A lone phenylalanine was the only aromatic residue in this site on the STAS/SEC14 domain-containing protein from Actinomycetota. It sat on a largely nonpolar helix, beside a second helix and loops bearing several arginines. All structures and outcomes described here were computed, and none was tested in the laboratory.

Target sequence: MSGGWAWQEHSGIRYLVLDYRGLDDAGAQALLLESVEIIRAEPPGVRVLVHNDARLPSVEHARLAMDHGRTVYRPLRTKMAILGLPPVAVMGLRTFNAVAGGNRAAPFRDEEQAMKFLLAGADSAATA

The starting binder, a minibinder of 83 residues: SFDEAIKAELKEASKFIKMLKKYFSDDKEELKEYLKLFYEAVKDVLYDDDDDDDDYYYDGFTSDEADEFLSKLKKPIDKALKD

Modelled complex:
């Protein structure tokens, strides 16, 4: 239940799990920064599943996430399904996506739907 | 129309700002910092990529529309901070 990261696999497709649940703000920022280095080390198109508590992140954490969205996730075409966001954060992300015209990071309430989003476009099994 | 699209996006942004105000009802400093972050992130999206690779994510508004959107976005932000 502690926060952390791990690679997982579904039907031969790898995805990175980022679990922020139970972390304090310092731990959450550390996990974000570590995950960015993991994503940078991979070929483009890393699929990420994010678990959150129903809490809004701190301003500093949100700033780091947005900065890395511009500098890491967008250029590397990282795809993120984000679970557990409180309604205010879901609204903000949807508003931001509507203005920006992108949706590679999407919020979900349902893990099954999050996984369908992440695995879309991966019809053939990837043998790493 | 463009005017209707700007109205729709401002309506959604206003809902978000009101939700943030409720969320941080006991912490106006945190609210202020979050609203500043939101405003700057929207501004960065609307302007930073117009010059390079703008069609994929960021070609929803003209420069004039972006100016208008940002100008009108300040009103609900200021209202939320006045309390």
């Amino acid at each position: 239940m502690s926060g952390g990261w791990a690679w997982q696999e579904h039907s031969g497709i790898r995805y990175l799990v980022l679990d922020y649940r139970g972390l304090d703000d310092a731990g959450a920022q550390a996990l974000l920064l570590e995950s960015v280095e993991i994503i940078r080390a991979e070929p483009p198109g890393v699929r990420v599943l994010v678990h959150n508590d129903a809490r809004l992140p701190s301003v500093e954490h949100a700033r780091l996430a947005m900065d890395h969205g511009r500098t890491v996730y967008r250029p590397l075409r990282t795809k993120m399904a984000i679970l557990g966001l409180p309604p205010v954060a879901v609204m903000g992300l949807r508003t931001f996506n509507a203005v920006a015209g992108g949706n590679r990071a999407a919020p979900f309430r349902d893990e099954e739907q999050a996984m369908k989003f992440l695995l879309a476009g991966a019809d053939s099994a990837a043998t790493a | 129309s463009f005017d209707e699209a700007i109205k729709a996006e401002l309506k959604e942004a206003s809902k978000f700002i009101k939700m943030l105000k409720k969320y941080f009802s006991d912490d106006k400093e945190e609210l202020k910092e979050y609203l500043k972050l939101f405003y700057e992130a929207v501004k960065d999206v609307l302007y930073d990529d117009d010059d390079d690779d703008d069609d994929y994510y960021y070609d929803g508004f003209t420069s004039d529309e972006a100016d208008e959107f940002l100008s009108k976005l300040k009103k609900p932000i200021d209202k939320a901070l006045k309390d």

The binder's first helix lay against target V88, M91 and A98, while its second ran from the loop at target L56 past M66 to F96. Each variant was compared with the parent sequence, meaning the best design up to that point. Edits always refer to the binder.

## Variant 1: Y34N

Y34N was predicted to bind more weakly than the parent sequence. On the binder's second helix, Y34 had rested against target L56, P57, S58, V59 and A62 and hydrogen-bonded to the P57 backbone. Asparagine can form hydrogen bonds too, but probably lacked the reach and surface to replace the ring. The variant could not be placed reliably on the target and was dropped.

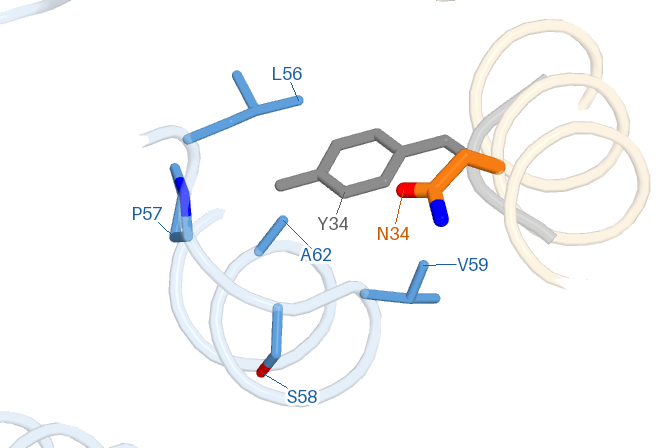
Y34N laid onto the earlier pose beside target L56, P57, S58, V59 and A62, with the old side chain gray, the new one orange and target residues blue. The close-ups each come from a single predicted structure, whose polar contacts are dashed; the text goes by what most predictions agree on, which may be fewer bonds.

## Variant 2: E9K

With E9K, the binder was predicted to bind far more tightly. E9, on the first helix, had simply leaned against target A98. Lysine hydrogen-bonded to the A98 backbone and lay against target V99. Exposed carbonyls near the end of a helix suit a positive hydrogen-bond donor better than a carboxylate, which may explain the gain. This variant became the parent sequence.

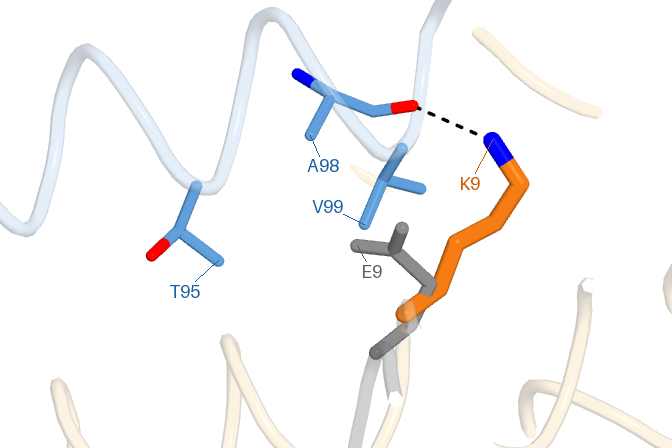
E9K with target T95, A98 and V99.

## Variant 3: Y23W

Y23W was predicted to bind more weakly. Y23, late in the first helix, had touched target L56 and V88 and hydrogen-bonded to the L56 backbone. Tryptophan kept the nonpolar contacts and reached target P86, but lost the hydrogen bond. The added surface apparently did not make up for the altered fit, and Y23 stayed.

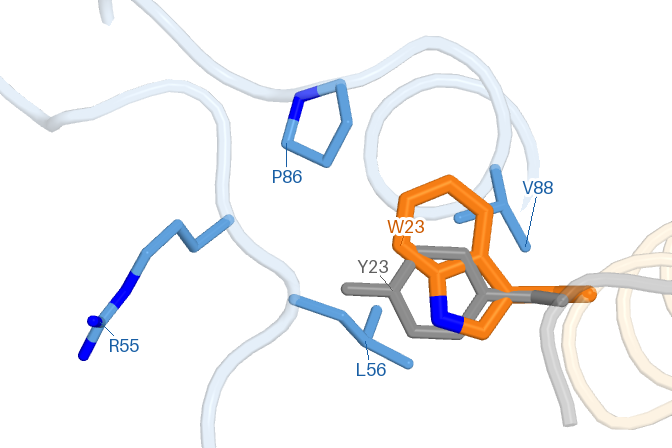
Y23W with target R55, L56, P86 and V88.

## Variant 4: M19V/Y56T/Y58I

Predicted binding was essentially unchanged by M19V/Y56T/Y58I. On the first helix, M19 had covered target P87, V88 and M91, whereas the shorter valine reached only M91. In the binder's loop, Y56 had met target R74, N103 and R104, and Y58 had met target A100 and G101. Neither replacement held a lasting contact. These losses left the neutral result unexplained, and the edits were not kept.

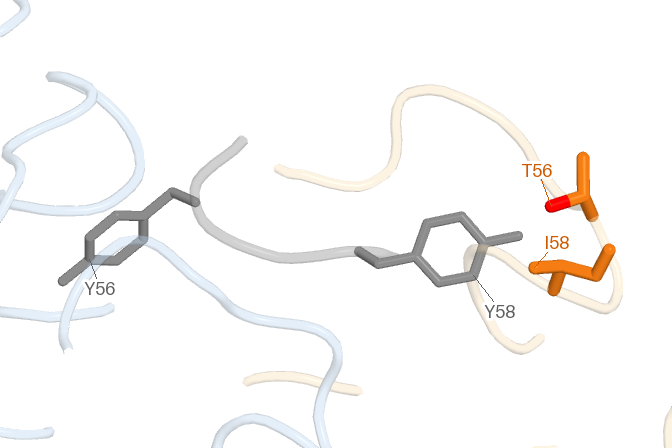
Y58I and Y56T, with the old binder laid onto the new pose and no target residue near enough to be drawn.

## Variant 5: M19F/V45L/Y56N

The combination M19F/V45L/Y56N was predicted to bind far more weakly. It put a rigid ring where M19 had met target P87, V88 and M91, enlarged the second-helix valine facing target F96 and A100, and removed a loop tyrosine. No dependable binding geometry emerged. Crowding was one possibility, but no single edit could be blamed, and all were discarded.

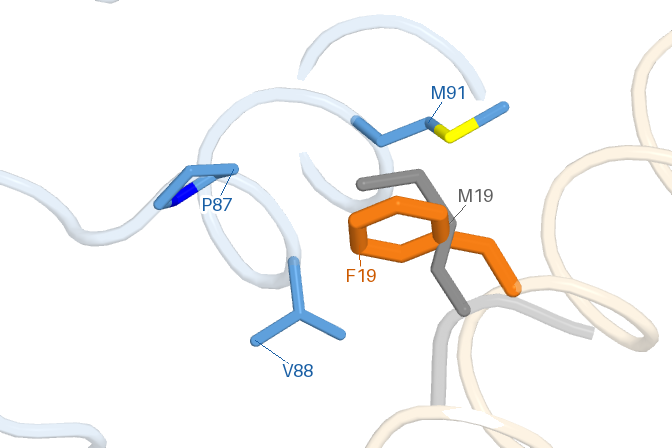
M19F with target P87, V88 and M91.

## Variant 6: L20K

L20K, too, was predicted to bind far more weakly. L20 on the first helix had only grazed target L56 and V88, yet with lysine there the complex could not be modelled with confidence. A charge among these nonpolar groups would be costly to bury and might also disturb the binder's own core. Leucine was retained.

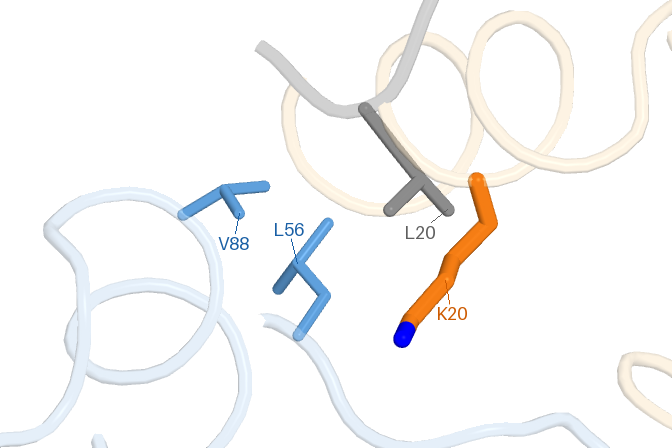
L20K with target L56 and V88.

## Variant 7: Y34N/L37Y/Y58W

Y34N/L37Y/Y58W gave a design predicted to bind far more weakly, and it was set aside. Besides removing the Y34 ring, it enlarged L37, which had faced target A62 and R63, and loop residue Y58, which had lain by target A100 and G101. Its placement on the target was uncertain. Y34N alone had already been unfavorable, so it probably contributed, but the other edits could not be judged separately.

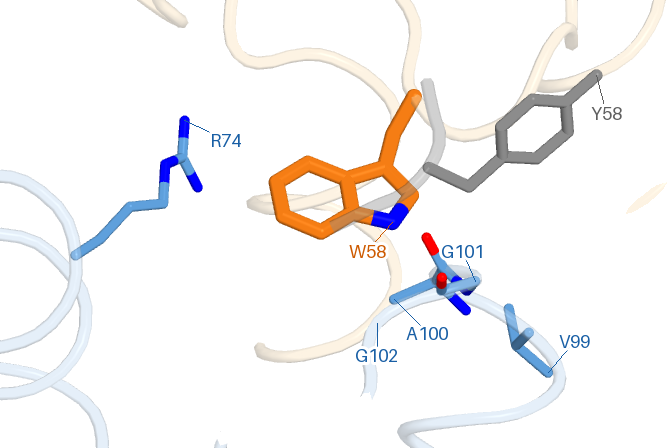
Y58W laid onto the earlier pose, with target R74, V99, A100, G101 and G102.

## Variant 8: F38I

The F38I variant was predicted to bind more weakly. F38 had extended from the second helix to target T95, and isoleucine did not maintain that contact. Nearby, binder A41 lost touch with target F96, although L37 gained target V59 and M66. Being nonpolar was evidently not enough here, perhaps because the ring's length was needed to cross the gap. F38 stayed.

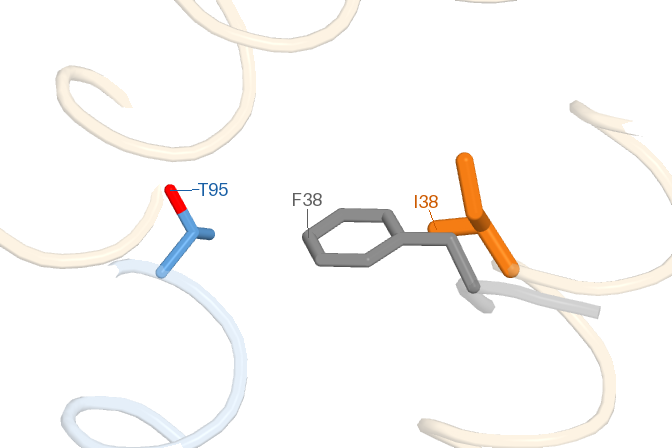
F38I with target T95.

## Variant 9: L20F

L20F was predicted to bind more weakly and was not adopted. Phenylalanine made fuller contact with target L56 and V88 than leucine had. However, binder Y23 lost its hydrogen bond to target L56, and Y34 lost contact with target A62. The ring may have nudged its neighbors out of place. Together with L20K, this suggested a position suited to a moderately sized nonpolar side chain.

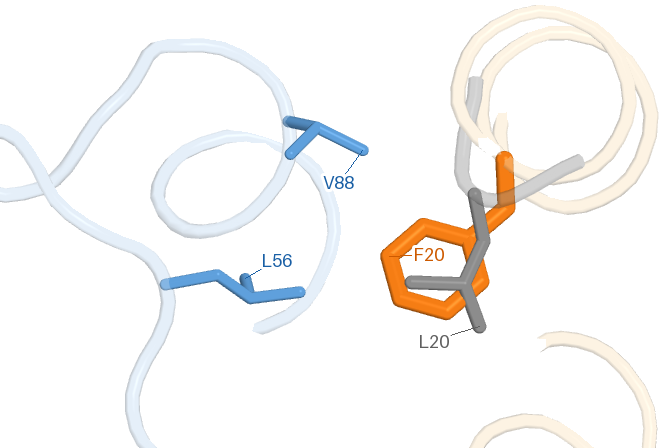
L20F with target L56 and V88.

## Variant 10: Y34L

Given Y34L, the binder was predicted to bind far more weakly. Leucine touched only target V59, giving up the tyrosine's contacts with L56, S58 and A62 and its hydrogen bond to the P57 backbone. Neither a small polar residue nor an aliphatic one had matched tyrosine, which suggested a need for its shape, its hydroxyl or both. The parent sequence stood.

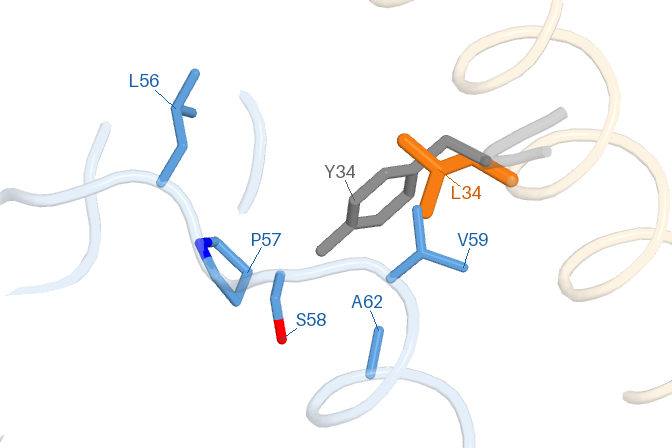
Y34L with target L56, P57, S58, V59 and A62.

## Variant 11: F24L/L37Y/Y56E

F24L/L37Y/Y56E was predicted to bind about as tightly as the parent sequence. In the loop after the first helix, leucine preserved the contact F24 had made with target L56. Y37 traded target A62 for M66, stayed against R63 and hydrogen-bonded to its backbone. Binder E56 lost the tyrosine's contacts with target R74, N103 and R104. Gains and losses may have cancelled, and none of the edits was carried forward.

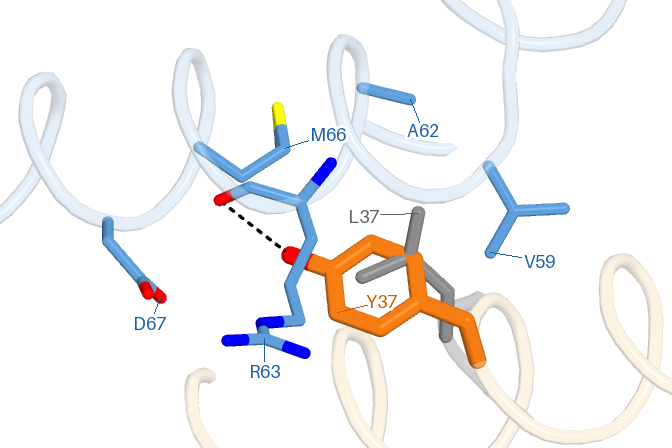
L37Y with target V59, A62, R63, M66 and D67.

## Variant 12: E33K

E33K was predicted to bind more tightly. Both glutamate and lysine lay against target V59 from the second helix, so the direct contact did not explain the gain. Elsewhere, binder Y34 added a hydrogen bond to the target V59 backbone and K9 added one to the V99 backbone, while Y23 lost its bond to target L56. A small shift in seating may have been responsible. The new parent sequence carried E9K/E33K.

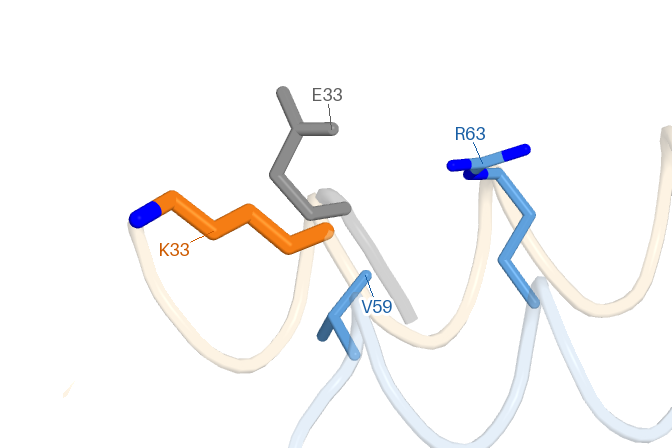
E33K with target V59 and R63.

## Variant 13: Y34F

Y34F was predicted to bind far more weakly. Phenylalanine kept the ring that had lain against target L56, S58 and V59, removing only the hydroxyl, yet no trustworthy arrangement of the complex was found. This pointed to the tyrosine's hydrogen bonds with the target P57 and V59 backbone as important, a reading consistent with the asparagine and leucine results. Y34 remained.

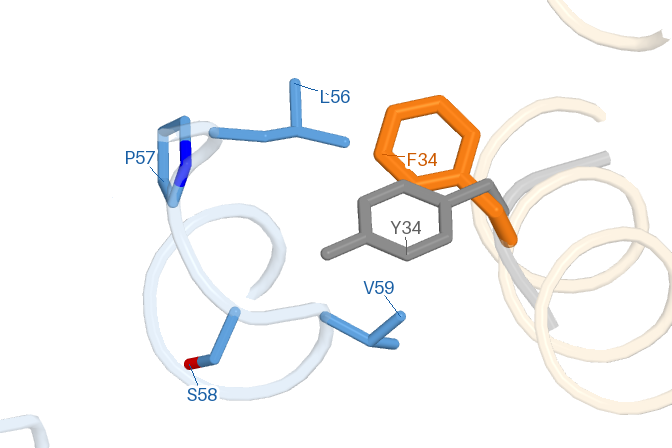
Y34F laid onto the earlier pose, with target L56, P57, S58 and V59.

## Variant 14: E12R

E12R made no appreciable difference to predicted binding. E12, on the first helix, had brushed target T95. Arginine lay against target A98 instead, while binder K9 lost its hydrogen bond to that residue. The neighboring basic side chains may have competed for the same spot, and the edit was not kept.

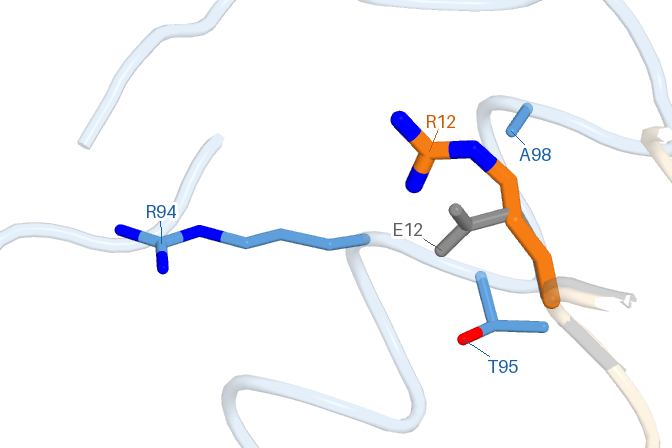
E12R with target R94, T95 and A98.

## Variant 15: Y34I/V45T/F69L

Y34I/V45T/F69L was predicted to bind far more weakly and was rejected. I34 touched only target V59 and made none of the tyrosine's hydrogen bonds. T45 kept target A100 and gained a hydrogen bond to R74, but lost F96. On the third helix, L69 scarcely reached target V99, which F69 had contacted. Earlier variants made the loss of Y34 a likely cause, though the other edits may have added to it.

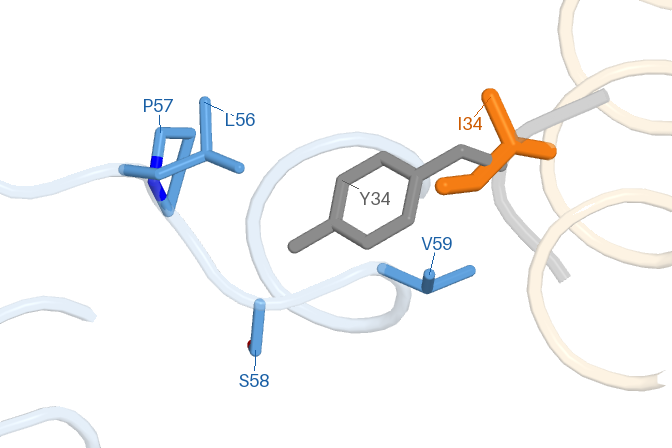
Y34I with target L56, P57, S58 and V59.

## Variant 16: A13S/A41S/Y56E

The edits A13S/A41S/Y56E produced a design predicted to bind more tightly. On the first helix, S13 lightly touched target V99 as well as T95, which alanine had already skimmed. On the second, S41 met target M66 and F96 just as alanine had. Binder loop position 56 had no persistent target contact in either this variant or the parent sequence. The contacts did not explain the gain, and no single edit could take the credit. All three were kept.

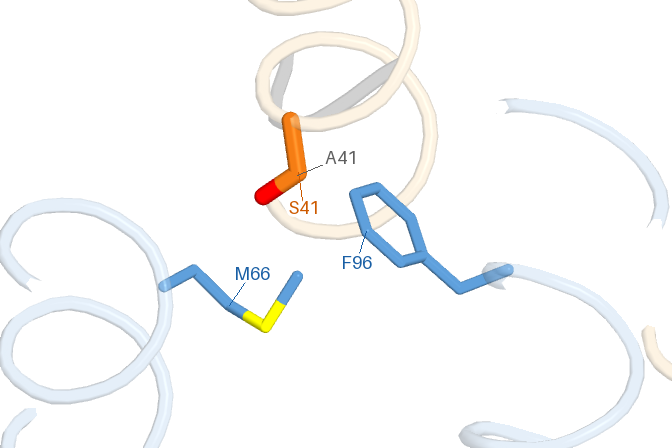
A41S with target M66 and F96.

## What the predictions favored

The best design carried E9K/A13S/E33K/A41S/Y56E. It had a confidently modelled interface and was predicted to bind far more tightly than the starting binder.

Final sequence: SFDEAIKAKLKESSKFIKMLKKYFSDDKEELKKYLKLFYESVKDVLYDDDDDDDDEYYDGFTSDEADEFLSKLKKPIDKALKD

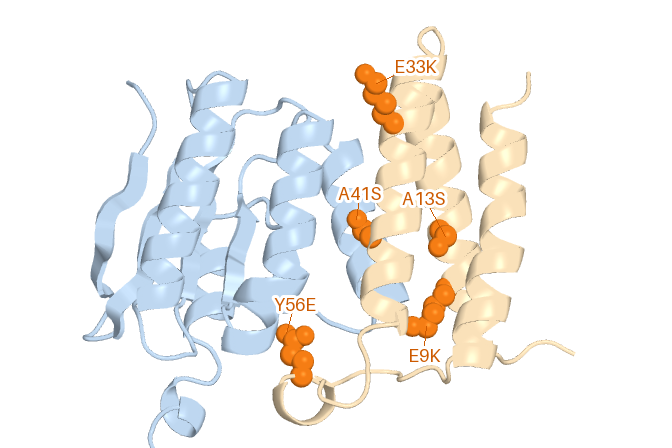
The final complex, with the target pale blue, the binder pale orange and side chains that differ from the start shown as orange spheres.

The predictions favored a nonpolar binding face anchored by hydrogen bonds to the target's backbone. At one end, binder position 34 called for tyrosine, whose ring covered target L56 and V59 while its hydroxyl could reach the P57 and V59 backbone. At the other, lysine at binder position 9 suited the backbone of target A98 and V99. Lysine was also preferred to glutamate at binder position 33, for less obvious reasons.

Between the anchors, the computed results favored binder L20 beside target V88, Y23 against target L56, and F38 reaching target T95. Small side chains at binder positions 41 and 45 lay against target F96, though their roles were never isolated. The changes to avoid were replacing Y34, even with phenylalanine, putting lysine or a ring at position 20, enlarging Y23 to tryptophan and shortening F38 to isoleucine.